Design review of a minibinder against a DUF4252 domain-containing protein

The target is a DUF4252 domain-containing protein from Bacteroidota.

Target sequence: MKSLFTILFSILLTSALTAQNKPETLKWLNKHKKYITMINPSGYSSKDFTVEMTESFIRAESRNDGEKYETKMYWSQIKKTMLGLTSGEKGYVTLNTEDEGFSAPSITLYLSDYSTEMREKLTLMANLSGTDVMMQTLDLRGSSIFGN

Starting binder sequence: QQYFDAKSLKNVADIVLFEIKEEGKSEETVEEAKEFLIDLFKEALKKGKVTEKDINKIVSEALKKFLQ

The two are predicted to dock like this:
């Protein structure tokens, strides 16, 4: 009786904490959308874009000369986040699903600032949606072309 | 130590191609750079595990070739 009650209470408390963290994380993400300078939904990059983030998904739509391309990922589908740094906190964050290979779908957000924290918050949305996310980081700031 | 798979290398290629495009290069040049990067990344994967050092070397080579 006591151990079953303890288990049930622990499950309820964990679920409540998870529900509270999603709205706060999403609020941070939406506040920092202004640092997104370009997106790349599966290779169709553009500076004319929409990023929509809800508690369920992220959707990236690029628009180029009247053509649109869209990639939508439920947070529960995201298995990998990749942070690349090009100068200071300028860089990018790429989201991938479980798909493999050079043609796997992706969403890349290019950021003028906050690249590290953006990757952390996007990863947290996926973790809170039940995924075990692989996090990779690539530091390109040492390249002479990217500079400071 | 971390190793990079094909989808990670594709992500890197996309970032490098964006930088080449932002420097004002033609669509033809960007397409040439894409083929160059993908071919080198495929070769690196065939040889074994791809590290951050391997990526930085290939990226530097591409930027030197297409931006200089």
């Amino acid at each position: 009786m006591k151990s079953l009650f303890t288990i049930l209470f622990s499950i309820l408390l964990t679920s409540a904490l998870t529900a509270q963290n999603k709205p706060e994380t999403l609020k941070w993400l939406n506040k920092h959308k202004k640092y997104i300078t370009m997106i790349n939904p599966s290779g169709y990059s553009s500076k004319d874009f929409t990023v929509e983030m809800t508690e369920s998904f992220i959707r990236a739509e690029s628009r180029n000369d009247g053509e649109k391309y869209e990639t939508k990922m439920y947070w529960s589908q995201i298995k990998k986040t990749m942070l690349g740094l090009t100068s200071g906190e300028k860089g990018y964050v790429t989201l991938n699903t479980e798909d493999e290979g050079f043609s796997a779908p992706s969403i890349t957000l290019y950021l003028s600032d906050y690249s590290t924290e953006m990757r952390e918050k996007l990863t947290l949305m996926a973790n809170l949606s039940g995924t075990d996310v692989m996090m990779q980081t690539l530091d390109l700031r040492g390249s002479s072309i990217f500079g400071n | 130590q971390q190793y990079f798979d094909a989808k990670s290398l594709k992500n890197v290629a996309d970032i490098v191609l964006f930088e080449i495009k932002e420097e004002g290069k033609s669509e033809e040049t960007v397409e040439e750079a894409k083929e160059f990067l993908i071919d080198l990344f495929k070769e690196a994967l065939k040889k074994g595990k791809v590290t951050e050092k391997d990526i930085n070397k290939i990226v530097s080579e591409a930027l030197k070739k297409f931006l200089q």

All structures and binding changes described here are computational predictions, not experimental observations.

1. Ser8Lys replaces a serine in the binder's first helix that hydrogen-bonds to target Lys80 and Gln136. The predicted binding verdict is strongly unfavorable, and the starting design remains the baseline. The mutant cannot be placed reliably on the target. A long, positive side chain probably disrupts those bonds and repels target Lys80.

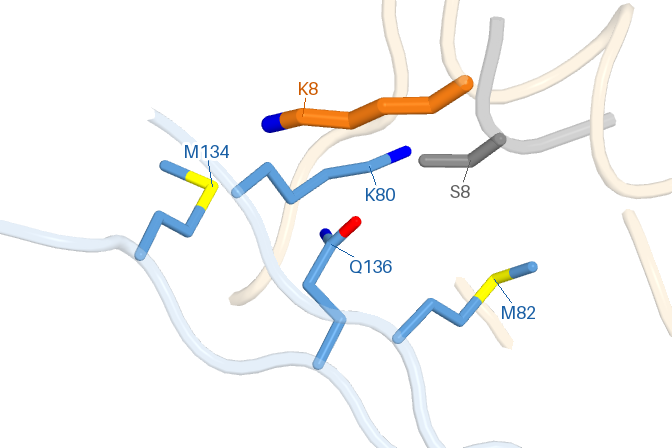
Ser8Lys near target Lys80, Met82 and Gln136, with the old side chain gray, the new one orange and target residues blue. Only one of the repeated predictions is pictured each time, with dashes for its possible hydrogen bonds; the text counts only contacts that most of the models share.

2. Phe4Asn changes a residue in the binder's opening loop that rests against target Met82 and Gln136. Relative to the baseline, the mutant is predicted to be a poorer binder. Its position is uncertain, but a small amide is unlikely to reproduce the ring's nonpolar packing.

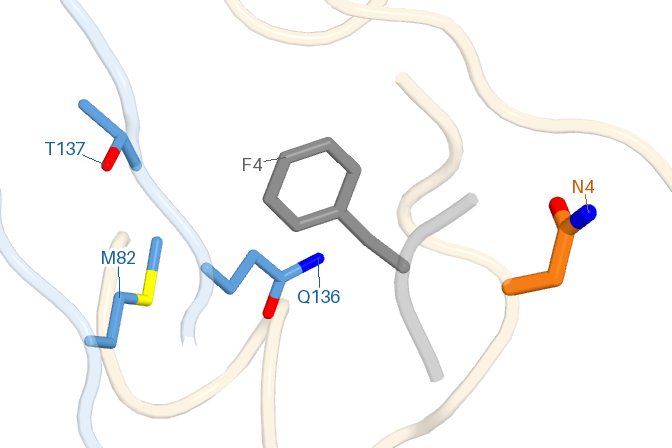
Phe4Asn beside target Met82, Gln136 and Thr137.

3. Val12Tyr alters a first-helix residue lying against target Leu138. Following this substitution, the binder is expected to bind much more weakly. No dependable bound arrangement emerges, possibly because tyrosine is too large for the space valine fills.

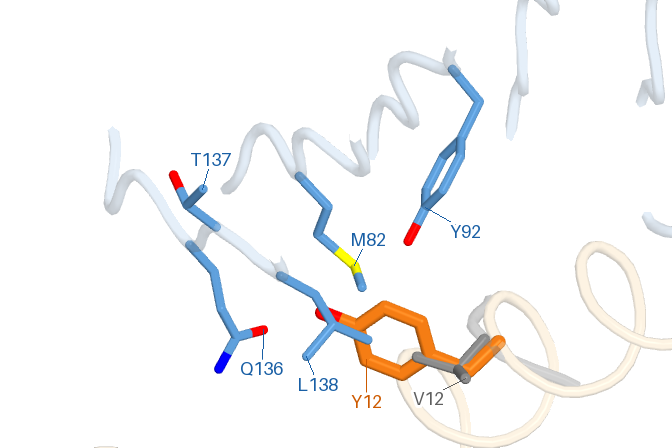
Val12Tyr among target Met82, Tyr92 and Leu138.

4. Asn56Asp changes a third-helix residue that grazes target Asp139 and Leu140. The substitution severely compromises predicted affinity. The model gives no clear placement, though repulsion between the new carboxylate and target Asp139 is a plausible cause.

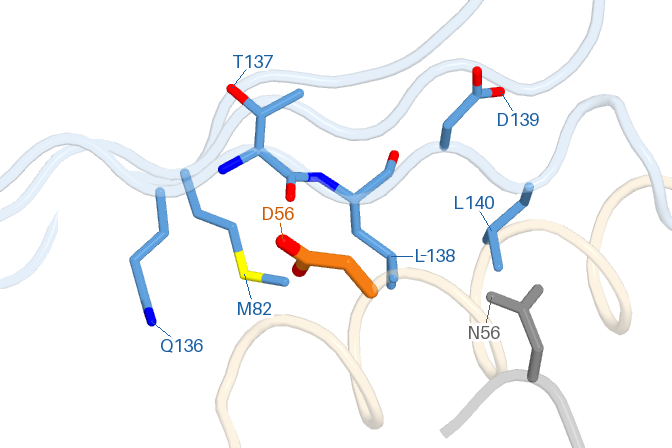
Asn56Asp, laid onto the baseline's pose, near target Leu138, Asp139 and Leu140.

5. Ile15Val shortens a first-helix side chain that sits against target Tyr92 and Tyr110. It is predicted to strengthen binding, and this mutant becomes the baseline. Valine still meets both rings. Binder Asn11, Asp14 and Asn56 gain hydrogen bonds to target Ser106, Asn40 and the Asp139 backbone, respectively, while binder Ser8 loses its bond to target Gln136. The smaller side chain may let the helix settle more comfortably.

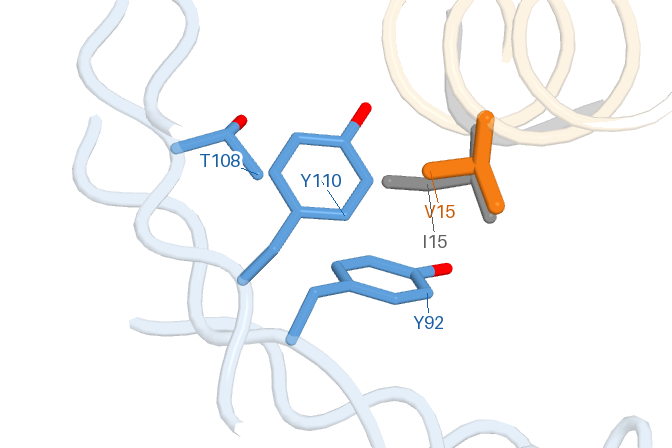
Ile15Val with target Tyr92, Thr108 and Tyr110.

6. Asp14Phe replaces a first-helix residue hydrogen-bonded to target Asn40. The modelled complex is likely far looser than the baseline's. Its geometry is unresolved, but a bulky, nonpolar ring may be a poor match for this polar spot.

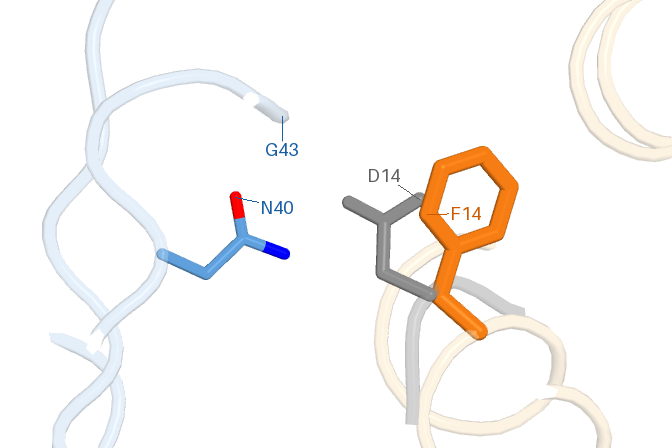
Asp14Phe beside target Asn40 and Gly43.

7. Lys42Tyr and Lys64Gln change lysines in the second and third helices that lean on target Phe102 and Ile145, respectively. The computed verdict on the pair is strongly unfavorable. Neither new residue keeps a lasting contact, and binder Ala6 loses target Gly101 and Phe102. The lysines' hydrocarbon stems may supply useful packing, but the two effects cannot be separated.

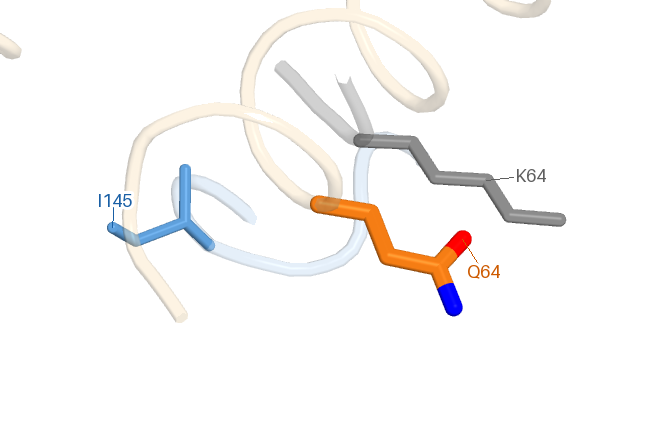
Lys64Gln near target Ile145.

8. Lys7Gly and Glu22Ser both alter the first helix. Binder Lys7 touches target Asn96 and Ala104, bonds to the target backbone at Thr97 and Asp99, and pairs with target Glu100, while binder Glu22 forms a salt bridge with target Lys47. Together they make a poorer predicted binder than the baseline. Glycine only brushes target Glu100 and Gly101, and serine finds no stable partner. Lost contacts or glycine's weak helix preference could be responsible.

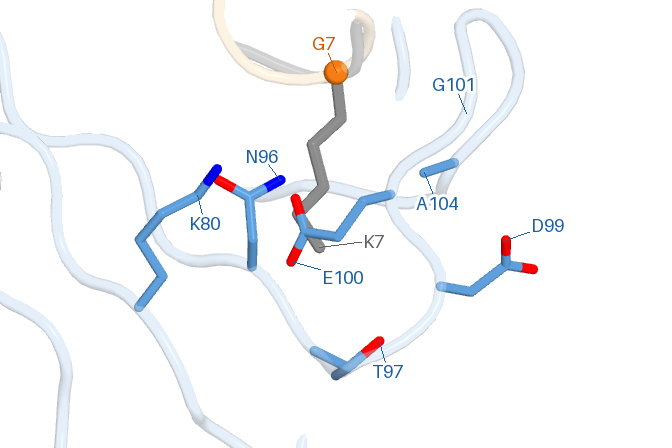
Lys7Gly with target Asn96, Thr97, Asp99, Glu100 and Ala104.

9. Phe4Leu changes the loop residue now nestled against target Met82, Gln136 and Leu138, and Leu63Tyr changes a third-helix residue skimming target Ser143, Ser144 and Ile145. With both, the binder is expected to bind far more weakly. There is no trustworthy placement to examine. Losing the loop's aromatic ring may contribute, though neither substitution is isolated.

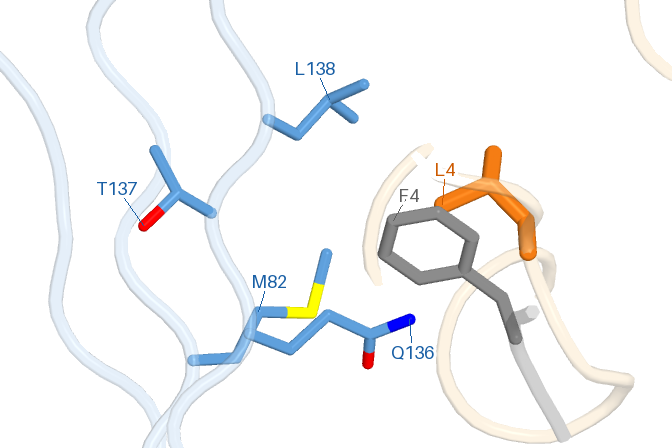
Phe4Leu beside target Met82, Gln136 and Leu138.

10. Lys7Ser replaces the binder lysine that reaches target Asn96, Thr97, Asp99, Glu100 and Ala104. The substitution boosts predicted affinity and joins Ile15Val in the baseline. Serine hydrogen-bonds to target Lys80, while binder Ser8 regains target Gln136 and meets target Met82. Binder Asp5 no longer sits close to the like charge of target Glu100. These gains apparently outweigh losing the lysine's contacts and the bonds to target Ser106 and Asn40.

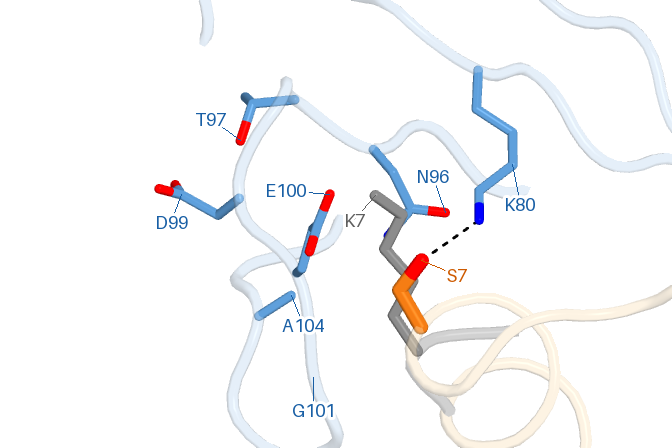
Lys7Ser with target Lys80, Asn96, Asp99 and Glu100.

11. Ser60Asp adds a charge at a third-helix position in faint contact with target Ile145. It is predicted to weaken binding greatly. Aspartate has no consistent partner, and the binder shifts, taking its Phe4 off target Met82 and Gln136. The serine's slight contact does not explain so large an effect.

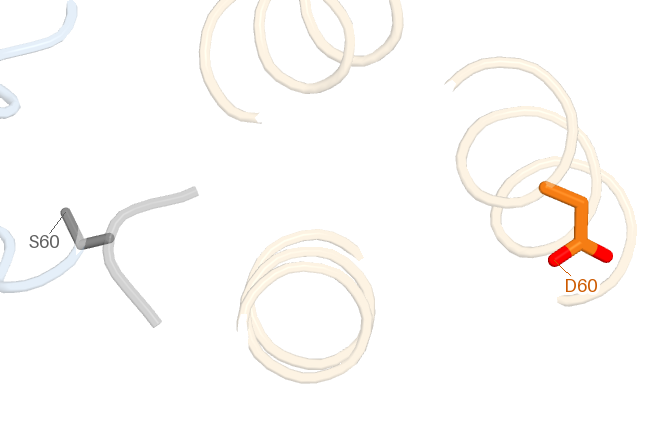
Ser60Asp, with the old binder laid onto the new pose and no target residue near enough to draw.

12. Phe4Leu and Ser7Ala change the ring lying on target Met82, Gln136 and Leu138 and the hydroxyl bonded to target Lys80. The predicted complex is likely much looser than the baseline's. Both new side chains make only glancing contact. Reduced packing and the missing hydrogen bond may each play a part.

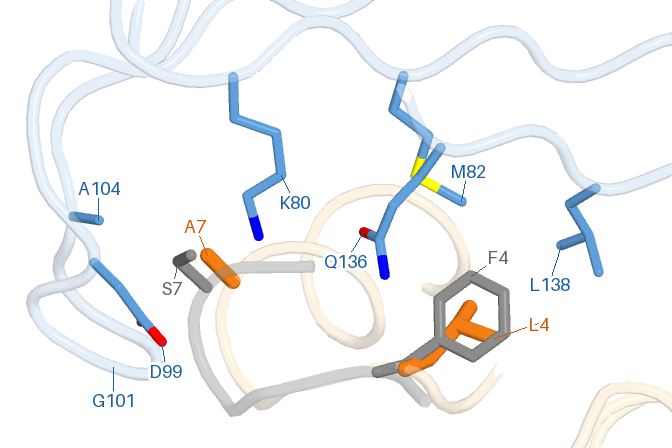
Ser7Ala and Phe4Leu with target Lys80, Met82, Gln136 and Leu138.

13. Asp14Phe comes with Glu52Lys. Binder Asp14 now only skirts target Asn40 and nearby residues, while third-helix Glu52 lies against target Leu138 and bonds to the backbone of target Asp139. The predicted verdict is strongly unfavorable. Phenylalanine settles against target Asn40 and Gly43, and lysine keeps the packing but loses the backbone bond. Asp14Phe already fares badly alone on an earlier baseline, so the lysine's share is unclear.

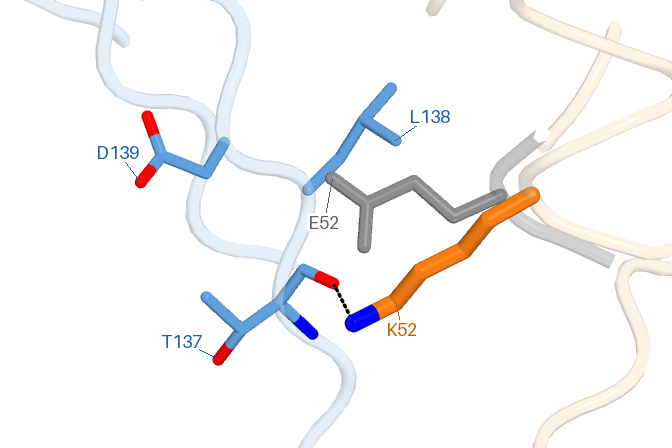
Glu52Lys beside target Thr137, Leu138 and Asp139.

14. Ile38Met changes a second-helix residue that touches target Phe102. The mutant is modelled as a roughly equivalent binder, and the baseline keeps isoleucine. Methionine still meets that ring, although binder Phe41 loses it, suggesting some freedom in nonpolar shape here.

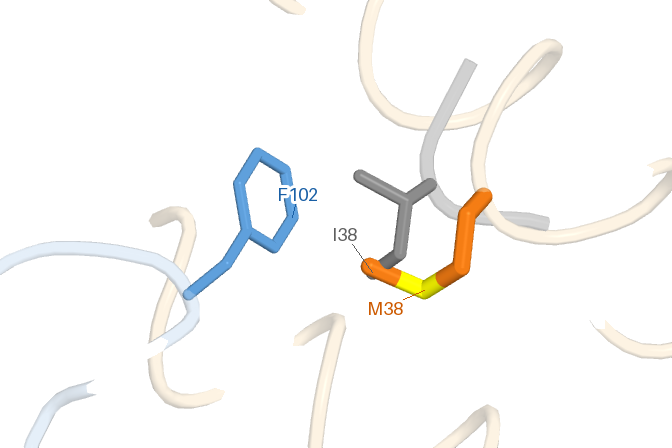
Ile38Met next to target Phe102.

15. Phe18Asn and Ile55Thr replace a first-helix contact with target Met38 and a third-helix contact with target Leu138. Following these substitutions, the binder is predicted to bind more strongly, and both enter the baseline. Asparagine hydrogen-bonds to target Ser45 and rests on target Tyr110, threonine retains target Leu138, and binder Val12 gains target Met82. The new polar bond may help, but neither substitution can be credited alone.

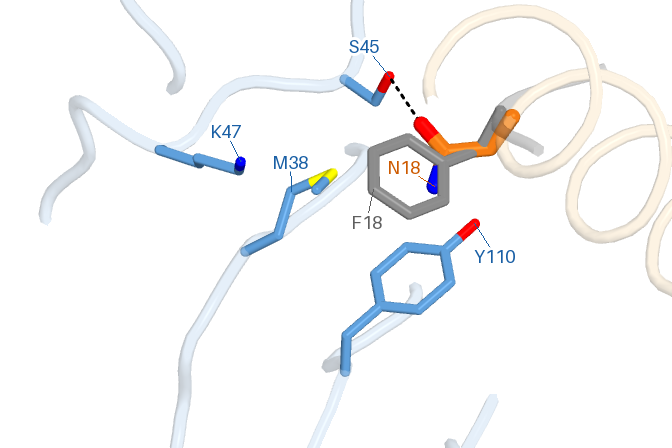
Phe18Asn among target Met38, Ser45, Lys47 and Tyr110.

16. Lys42Leu replaces the second-helix lysine lying along target Phe102. The substitution compromises computed affinity. Leucine still touches the ring, but binder Phe41 and Leu45 no longer do. A flexible, unbranched stem may better allow these neighbors to gather around it.

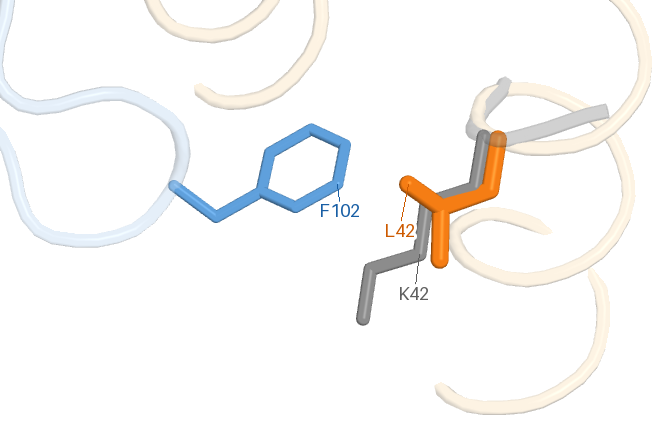
Lys42Leu next to target Phe102.

17. Glu52Arg reverses the charge of the binder residue that contacts target Leu138 and the backbone of target Asp139. It is predicted to weaken binding sharply. Arginine keeps its packing but bonds to the backbone of target Thr137 instead, while binder Phe4 and Thr55 lose target Gln136 and Leu138, respectively. Like lysine, it probably cannot stand in for glutamate as a hydrogen-bond acceptor.

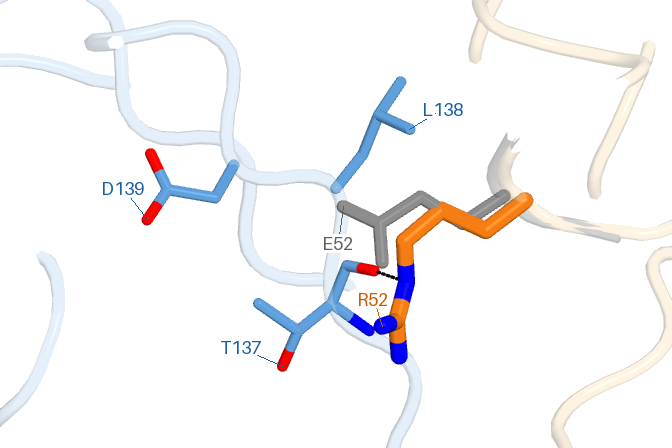
Glu52Arg beside target Thr137, Leu138 and Asp139.

18. Lys21Tyr changes a first-helix residue that lightly brushes target Tyr44 and Ser45. The modelled complex is likely far looser than the baseline's. Tyrosine holds no persistent contact, and the binder moves, separating its Gln2, Phe4 and Asn18 from target Thr137, Leu138 and Tyr110, respectively. The local contacts leave this shift unexplained.

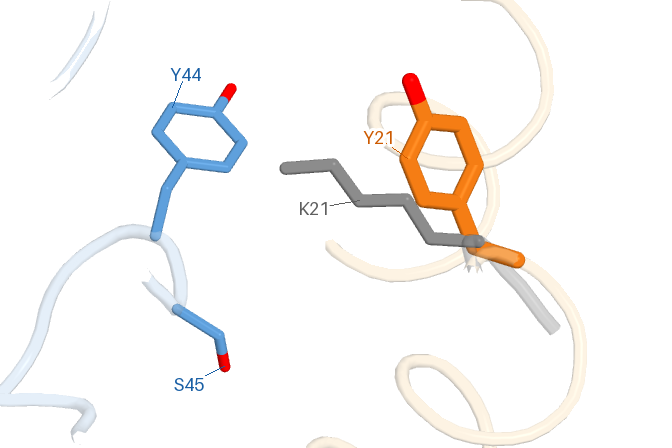
Lys21Tyr near target Tyr44 and Ser45.

19. Val59Tyr enlarges a third-helix residue that just reaches target Leu140. The predicted verdict is unfavorable. Tyrosine makes fuller contact with that leucine, but binder Phe4 loses target Gln136. The extra bulk may disturb the fit elsewhere.

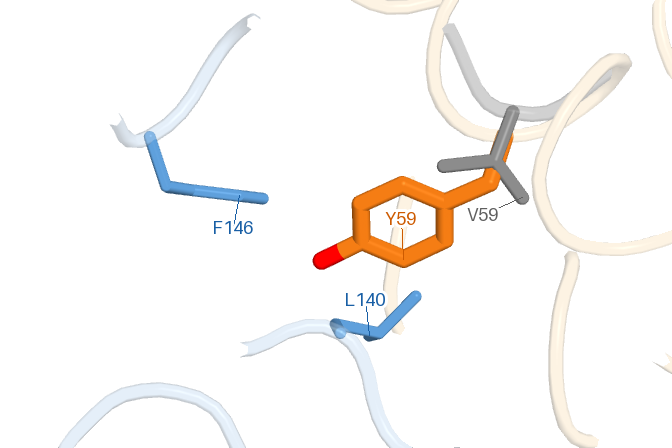
Val59Tyr with target Leu140 and Phe146.

The best design carries Lys7Ser, Ile15Val, Phe18Asn and Ile55Thr. It is predicted to bind far better than the starting design, and its interface is modelled with confidence.

Final binder sequence: QQYFDASSLKNVADVVLNEIKEEGKSEETVEEAKEFLIDLFKEALKKGKVTEKDTNKIVSEALKKFLQ

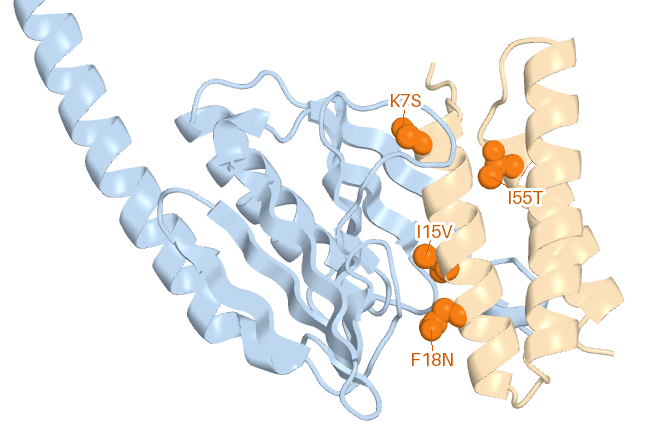
The whole final complex, with the target pale blue, the binder pale orange and side chains that differ from the start as orange spheres.

The predictions favor a binder that covers target Met82 and Leu138 with an aromatic ring at binder position 4 and a compact nonpolar residue at 12. Around target Lys80, they favor small hydroxyl side chains at binder positions 7 and 8, alongside the salt bridge from binder Asp5. Valine is preferred to isoleucine at binder position 15, against target Tyr92 and Tyr110. Binder Asn18 and Thr55 are favored as a pair, with their separate effects unknown.

The modelled interface also uses the target backbone at Thr137 and Asp139, the latter through binder Glu52 and Asn56, where glutamate and a neutral amide are the preferred choices. Target Phe102 is held by binder Ala6, Lys10, Ile38, Phe41, Lys42 and Leu45. Methionine is tolerated at 38, whereas lysine does better than leucine at 42.

On the binder, the predictions argue against positive charge at 8 or 52, aspartate at 56 or 60, and large aromatic rings at 12, 14, 21 or 59. Several of these positions make little contact with the target, so a light contact should not be read as freedom to substitute.